Target, a bacterial amino acid transporter sequence: MADAEHLIVVPDNIHPWNLVFEVADATDSKAWVLVGGLMVHAHAIRAGVNPPRPTGDIDLLMNMGVHQISAVAGPLQQLGFRPLEPVGGGPLHRFVREDDIVDVMVGTQVRARWAQREVLQVPGARQALARVDWYALQGQTRHVRISVPDELAGKCQGG

Starting minibinder: MNYKFKDKKPKKFQKKMEKLMEKGASKADFLRAMADFFAKNKKFRFLALLFYLEGRDYFKKLQ

The predicted pose of the binder on its target:
Amino acid sequence: MADAEHLIVVPDNIHPWNLVFEVADATDSKAWVLVGGLMVHAHAIRAGVNPPRPTGDIDLLMNMGVHQISAVAGPLQQLGFRPLEPVGGGPLHRFVREDDIVDVMVGTQVRARWAQREVLQVPGARQALARVDWYALQGQTRHVRISVPDELAGKCQGG
Amino acid sequence: MNYKFKDKKPKKFQKKMEKLMEKGASKADFLRAMADFFAKNKKFRFLALLFYLEGRDYFKKLQ
């Protein structure tokens, strides 16, 4: 068995996909899985669905089995992102550069720290990390590989 | 799903997803509904993984 790689065409110079290319170039993309709204959009593009333009932020779920949080947090800081202190002193998850936002999360069975802060935990991470799809993101000038939780099973297009 | 939503919009969307599943909506319809919801409600995008996994489980059971 091999992980299937699926090609999707996305703009590499338009927010928010430009950030995905930037992060994938600056990190080992095996260190994280794309989640959040862009995960949904990647699957929608593959399925031929015409979704609205995504708003905003990049959500990364860390693959802590083979990488430490620094494998992403360090490169983000080198790109000019700063960790944003949560209001009220909660877990760290958000890195900000001007209007650009990258959120970094870990699974509930993982305790990770960055700059002496616990990193935000999310439920469902084990199920997401257990089965991923790999996408080749084709931009105008660049090509990167990323993973997302695998596609919805089952075929409904024949129906 | 065991997750309890306090906010009206995610709670309403969960019911919409349940109705889509009951009516046998396609994978494409499900993805469109999710993409629309999170494009309009960016503050709830942390819930995208939970909703996505719920859909993945549903379509897996149809196999």
């Amino acid at each position: 068995m091999a992980d299937a790689e699926h090609l999707i065409v996305v703009p590499d110079n338009i927010h928010p996909w430009n950030l995905v290319f930037e992060v994938a170039d600056a990190t080992d993309s095996k260190a994280w899985v794309l989640v959040g709204g862009l995960m949904v959009h990647a699957h929608a593009i593959r399925a031929g669905v015409n979704p609205p333009r995504p708003t905003g932020d990049i959500d990364l779920l860390m693959n802590m089995g083979v990488h430490q949080i620094s494998a992403v947090a360090g490169p983000l800081q080198q790109l000019g992102f700063r960790p944003l202190e949560p209001v009220g002193g909660g877990p760290l998850h958000r890195f900000v550069r001007e209007d650009d936002i990258v959120d970094v999360m870990v699974g509930t069975q993982v305790r990770a720290r960055w700059a002496q802060r616990e990193v935000l935990q999310v439920p469902g991470a084990r199920q997401a990390l257990a089965r991923v799809d790999w996408y080749a993101l084709q931009g105008q000038t660049r090509h990167v590989r990323i993973s997302v939780p695998d596609e919805l099973a089952g075929k409904c297009q024949g129906g | 799903m065991n997750y309890k939503f306090k906010d009206k919009k995610p709670k309403k969307f969960q019911k919409k997803m349940e109705k889509l599943m009951e009516k046998g909506a396609s994978k494409a319809d499900f993805l469109r509904a999710m993409a629309d919801f999170f494009a309009k409600n960016k503050k709830f995008r942390f819930l995208a993984l939970l909703f996505y996994l719920e859909g993945r489980d549903y379509f897996k059971k149809l196999q």

The binder's second and third helices lie across a mixed surface. The target offers a largely nonpolar stretch around Val40, His43 and Leu152, a glycine pair at Gly36 and Gly37, and an acidic patch of Asp57, Asp59 and Asp103. Every complex here is a computer model, so structures and binding outcomes alike are predictions, not measurements.

All substitutions are in the binder, and the starting design is our first lead.

## Position 45

True or false: does arginine 45 to valine weaken predicted binding? True, it does. On the third helix, Arg45 forms salt bridges with the target's acidic patch. The mutant has no reliable pose, but valine probably suits these carboxylates poorly because its side chain offers neither charge nor hydrogen bonds.

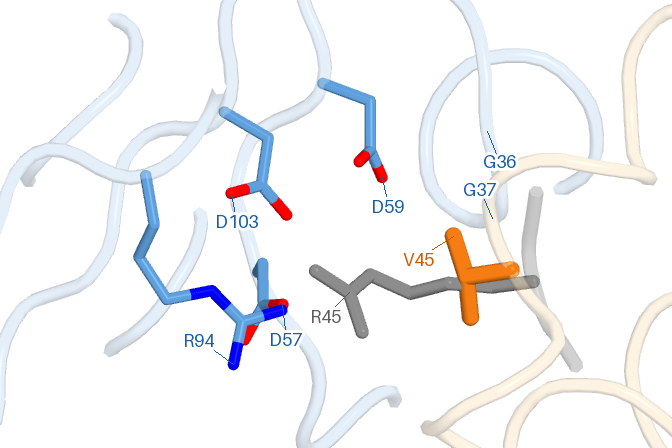
Arginine 45 to valine near target Asp57, Asp59 and Asp103, with the old side chain gray, the new one orange and target residues blue. These views use one predicted model apiece and draw its polar contacts as dashes; the discussion ignores those that don't recur across predictions.

## Positions 31 and 52

Is leucine 31 to glutamate with tyrosine 52 to arginine a gain, a loss or neutral? A large predicted loss. From neighboring helices, Leu31 and Tyr52 both press against target His43 and Leu152. Burying charges there is probably costly, though neither substitution can be blamed individually.

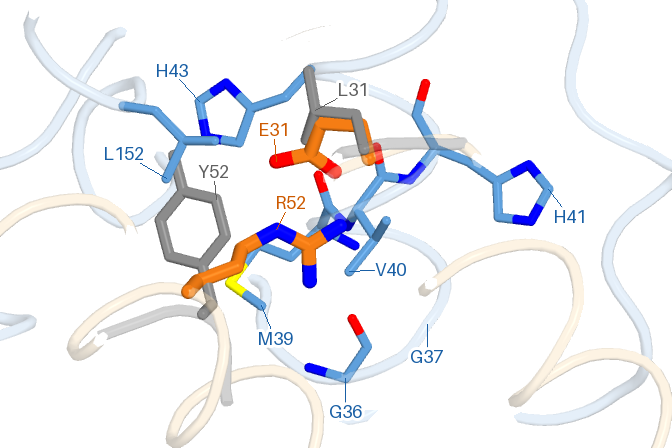
Leucine 31 to glutamate and tyrosine 52 to arginine, overlaid on the earlier pose near target His43 and Leu152.

## Positions 35 and 52

Would alanine 35 to proline with tyrosine 52 to phenylalanine disrupt binding? Yes, the model expects weaker binding and finds no dependable pose. Ala35 only grazes the target, but proline could distort the second helix. Phenylalanine also lacks the hydroxyl that lets Tyr52 hydrogen-bond to target His43.

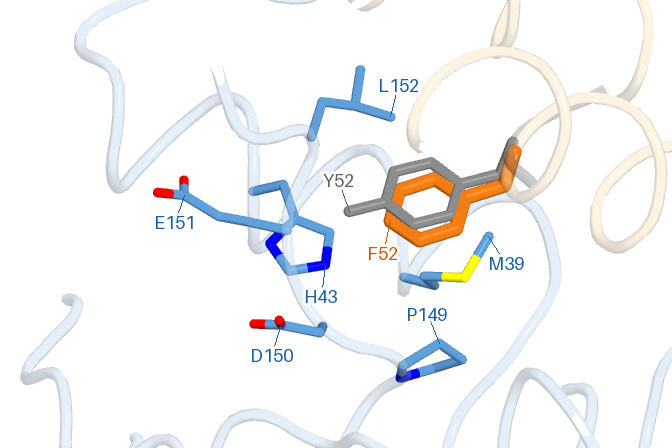
Tyrosine 52 to phenylalanine near target Met39, His43 and Leu152.

## Position 25

Does alanine 25 to arginine enhance affinity over the current lead? No, predicted affinity falls. Ala25 sits in a loop with no lasting target contact, so the contacts leave this result unexplained.

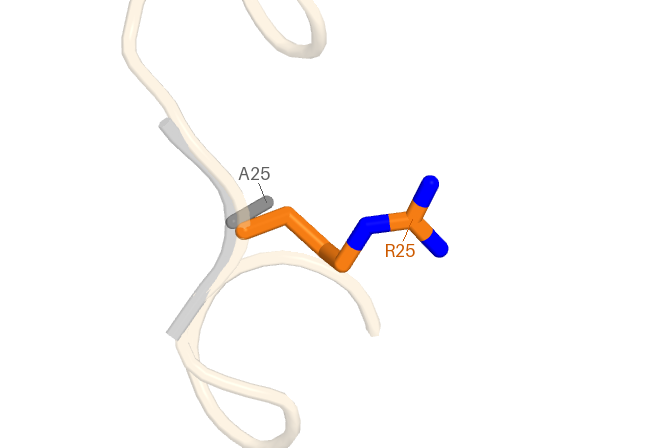
Alanine 25 to arginine, with no target residue close enough to draw.

## Positions 49 and 50

Is it true that leucine 49 to alanine with leucine 50 to proline loosens binding? True, by prediction. Leu49 rests on target Val35 and Ala128, and Leu50 on target Pro123. The mutant's placement is uncertain, but it plausibly suffers from reduced hydrophobic packing, a kinked third helix, or both.

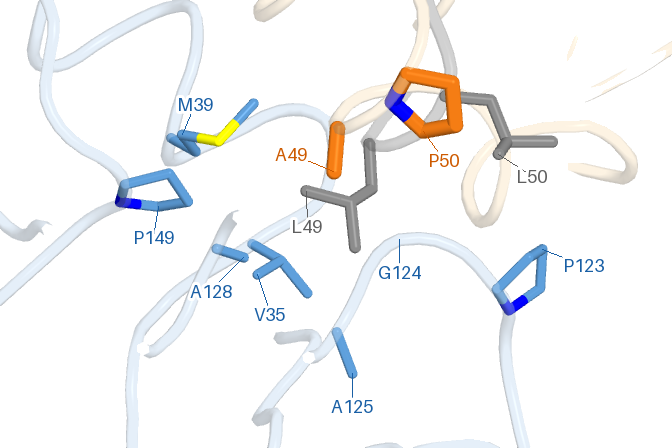
Leucine 49 to alanine and leucine 50 to proline near target Val35, Pro123 and Ala128.

## Positions 35 and 39

Gain, loss or neutral for alanine 35 to glycine with alanine 39 to arginine? A large computed loss. Ala39 nestles against target Pro52, its backbone hydrogen-bonded to target Thr55. Arginine may crowd that close approach, while glycine may loosen the second helix.

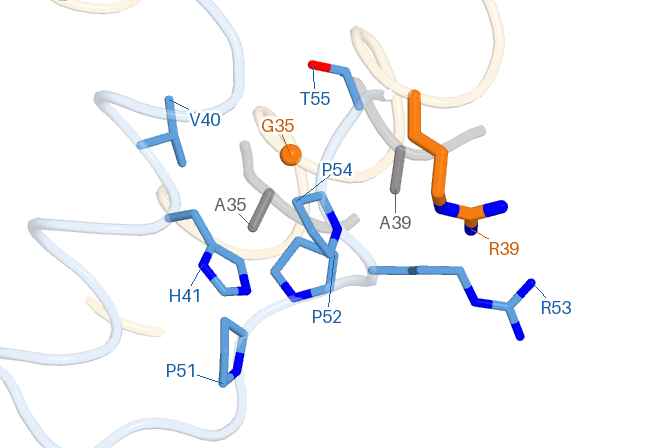
Alanine 35 to glycine and alanine 39 to arginine near target Pro51, Pro52 and Thr55.

## Positions 35 and 59

Would alanine 35 to valine with phenylalanine 59 to tryptophan disturb binding? No, predicted binding holds about level. Val35 gains packing against target Val40, His41, Pro51 and Pro52. On the third helix, however, Trp59 only brushes target Leu152, which Phe59 leaned on, and binder Ala39 loses its hydrogen bond. These effects may cancel.

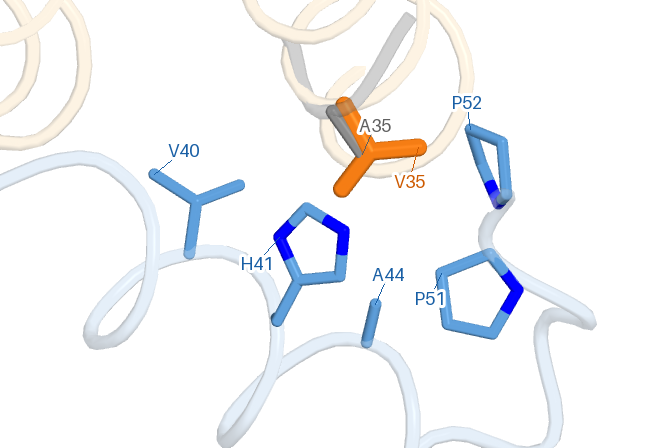
Alanine 35 to valine near target Val40, His41, Pro51 and Pro52.

## Position 52

Does tyrosine 52 to phenylalanine alone improve affinity? No, modeled affinity is comparable. The hydrogen bonds to target His43 and the backbone of Asp150 and Leu152 disappear, but the ring keeps its packing partners. The ring therefore seems to matter most, which casts suspicion on Pro35 in the earlier pairing.

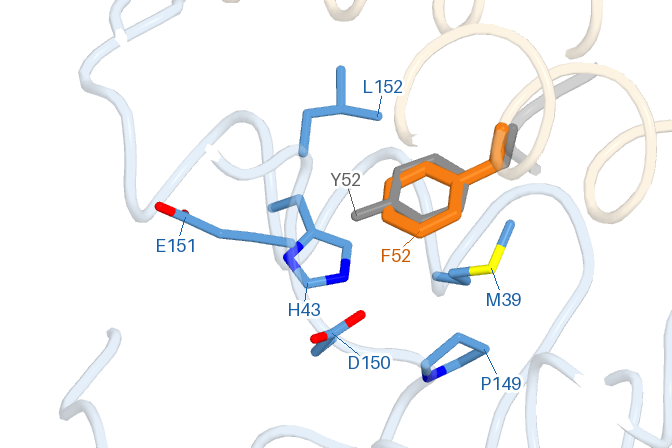
Tyrosine 52 to phenylalanine beside target His43, Pro149 and Leu152.

## Positions 45 and 59

True or false: does arginine 45 to serine with phenylalanine 59 to leucine weaken binding? False, predicted binding is far tighter, and this mutant becomes the current lead. Ser45 trades salt bridges for hydrogen bonds to target Asp59 and the Gly37 backbone, bonds that valine's side chain could not make. It also removes a positive charge near target Arg94. Binder Leu59 stays against target Leu152. Serine looks well suited, but this pairing cannot apportion the credit.

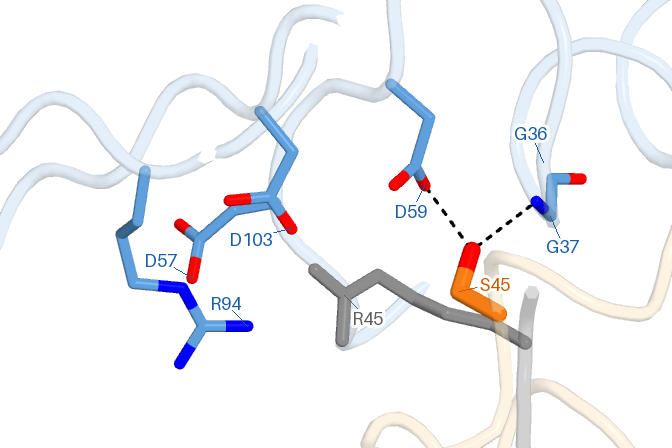
Arginine 45 to serine near target Gly37, Asp59 and Arg94.

## Positions 31 and 63

Where does leucine 31 to valine with glutamine 63 to serine land: gain, loss or neutral? It is a large predicted loss, with no trustworthy pose. Shorter valine may fail to reach across target His43, Ala44 and Leu152 as Leu31 does. Terminal Gln63 makes only glancing contact, so it seems the less likely cause.

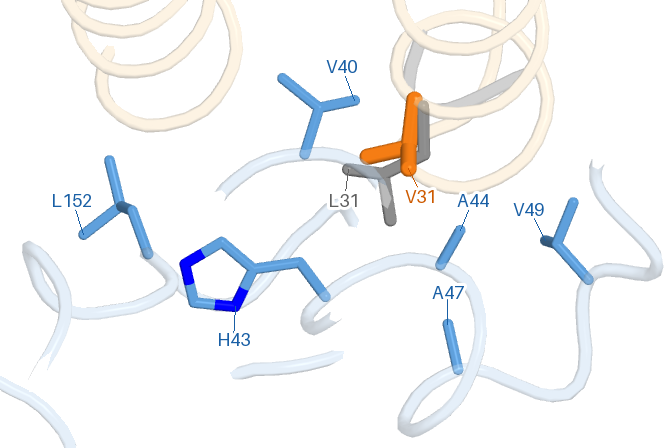
Leucine 31 to valine near target His43, Ala44 and Leu152.

## Positions 48 and 57

Would alanine 48 to leucine with aspartate 57 to asparagine disrupt binding? Yes, severely, according to the model. Both sit on the third helix, where Ala48 lies against target Gly36 and binder Asp57 has no consistent partner on the target. Leucine probably needs more room than this spot allows.

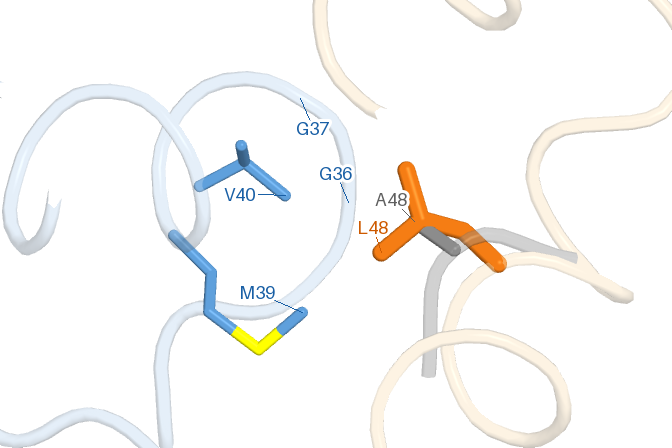
Alanine 48 to leucine near target Gly36 and Gly37.

## Positions 48 and 49

Does alanine 48 to lysine with leucine 49 to phenylalanine enhance affinity? No, computed affinity drops sharply, and the pose is unresolved. Crowding at target Gly36 would explain both mutants that enlarge Ala48, although phenylalanine could also fit badly between target Val35 and Ala128.

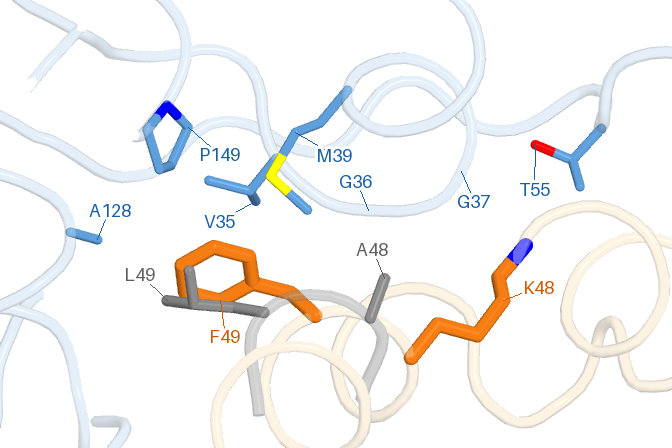
Alanine 48 to lysine and leucine 49 to phenylalanine near target Val35, Gly36 and Ala128.

## Position 13

Is it true that phenylalanine 13 to leucine weakens binding? False, predicted binding is roughly equal. Neither side chain engages the target from this first-helix position, and contacts elsewhere shift only modestly. The current lead stays.

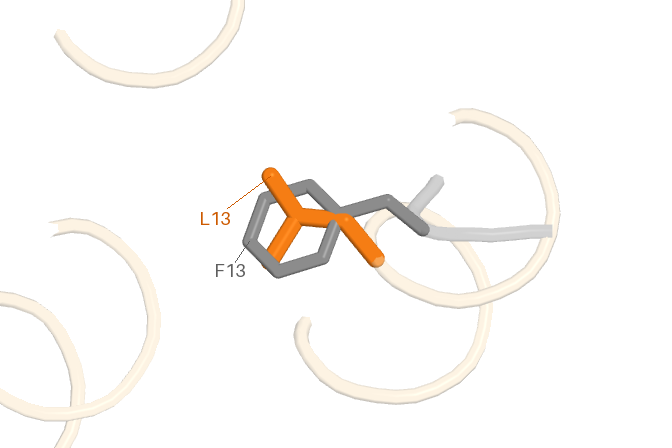
Phenylalanine 13 to leucine, with no target residue near enough to show.

## Positions 13 and 46

Is phenylalanine 13 to leucine with phenylalanine 46 to histidine a gain, a loss or neutral? A predicted gain, and both carry forward. Since Leu13 alone was neutral, His46 on the third helix likely drives it. Phe46 grazed target Asp59, and histidine also skims target Met105 and Val122, while binder Phe38 now meets target Gly37. A more polar ring may suit the acidic neighborhood, though such light contacts explain little.

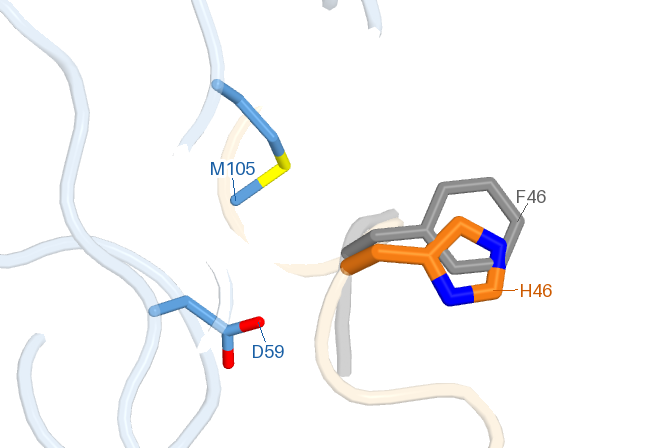
Phenylalanine 46 to histidine near target Asp59 and Met105.

## Position 55

Would glycine 55 to valine disrupt binding? No, it strengthens predicted binding and joins the current lead. Gly55 made no stable contact from the third helix, whereas valine reaches target Leu152, probably filling a hydrophobic gap. Binder Lys27 also gains a hydrogen bond to that leucine's backbone and packing against target Lys155 and Cys156.

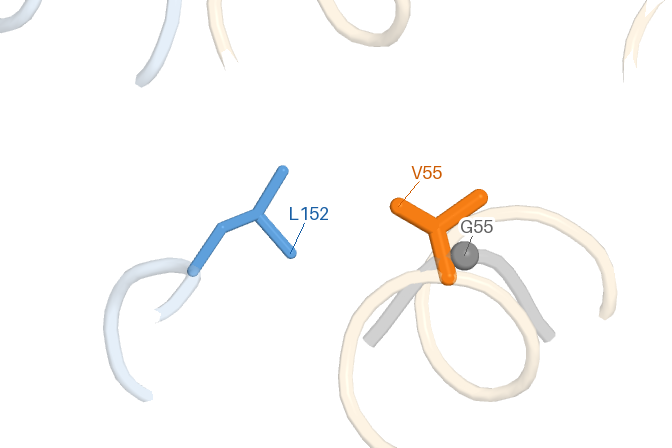
Glycine 55 to valine beside target Leu152.

## Positions 27 and 49

Does lysine 27 to histidine with leucine 49 to tyrosine raise affinity? No, modeled affinity is diminished. From the second helix, Lys27 hydrogen-bonds to the backbone of target Leu152 and Gly154, while His27 bonds to target Glu151 instead. Tyr49 gains a hydrogen bond to the target's Pro123 backbone but leaves Ala128. The new contacts apparently do not repay the old.

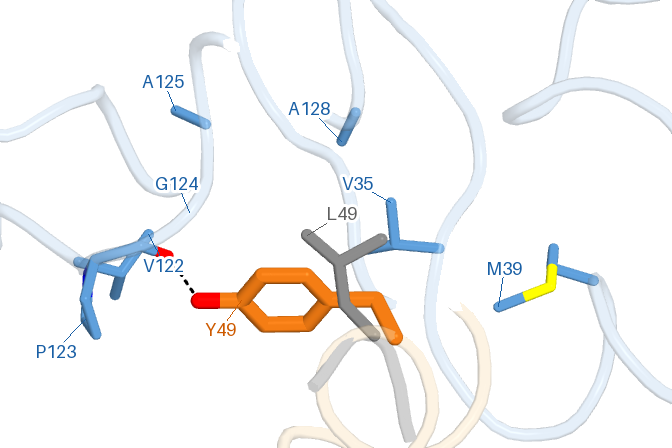
Leucine 49 to tyrosine near target Val35, Pro123 and Ala128.

## Position 27

True or false: does lysine 27 to phenylalanine loosen binding? True, the prediction is weaker. Phe27 touches only target Glu151, and binder Leu31 and Tyr52 both lose hold of target Leu152. Together with the histidine mutant, this suggests that lysine's long, flexible reach helps secure that loop.

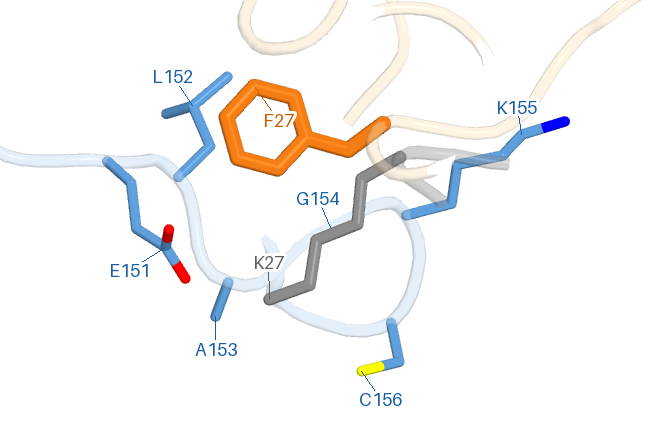
Lysine 27 to phenylalanine near target Glu151, Leu152 and Gly154.

## Positions 39 and 59

Gain, loss or neutral for alanine 39 to serine with leucine 59 to phenylalanine? Neutral in the model, so neither is kept. Ser39 preserves alanine's contacts with target Pro52 and Thr55, and Phe59 meets target Leu152 as leucine did. That restoring phenylalanine costs so little hints that Ser45 drove the earlier large gain.

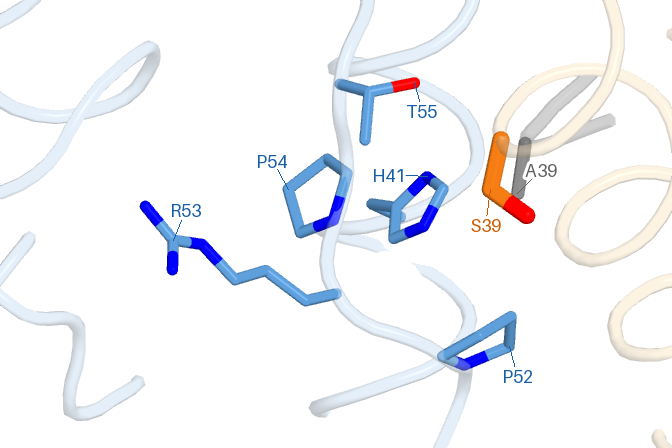
Alanine 39 to serine near target Pro52 and Thr55.

## What this target wants

The best design carries Leu13, Ser45, His46, Val55 and Leu59. It has a confidently modeled interface and is predicted to bind far better than the start.

Its sequence: MNYKFKDKKPKKLQKKMEKLMEKGASKADFLRAMADFFAKNKKFSHLALLFYLEVRDYLKKLQ

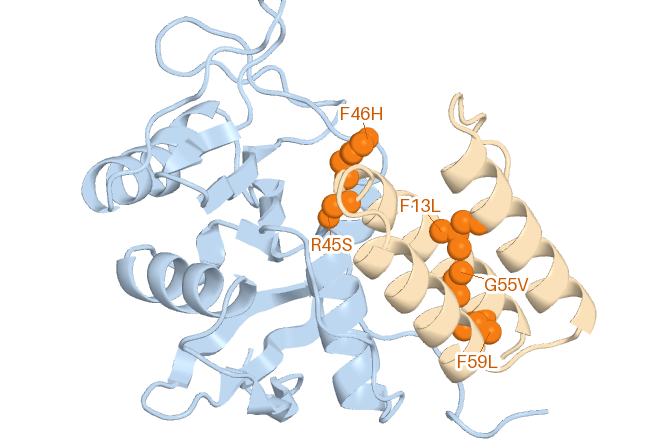
The final complex, with the target pale blue, the binder pale orange and side chains that differ from the start as orange spheres.

The predictions favor surrounding target Leu152 with nonpolar binder side chains: leucine at 31, an aromatic ring at 52, valine at 55, and leucine or phenylalanine at 59. Binder Lys27 holds the same loop through its backbone, and Arg56, never varied, forms a salt bridge with target Asp150. Beside the acidic patch, the models prefer a small hydrogen-bonding serine at binder position 45 and histidine at 46.

They also favor small side chains at binder positions 39 and 48, and leucine at 49. Avoid valine at 45 and phenylalanine at 27. Judging from paired substitutions, and so with less certainty, also avoid charges at 31 and 52, a shorter side chain at 31, bulk at 39 or 48, and proline within the interface helices.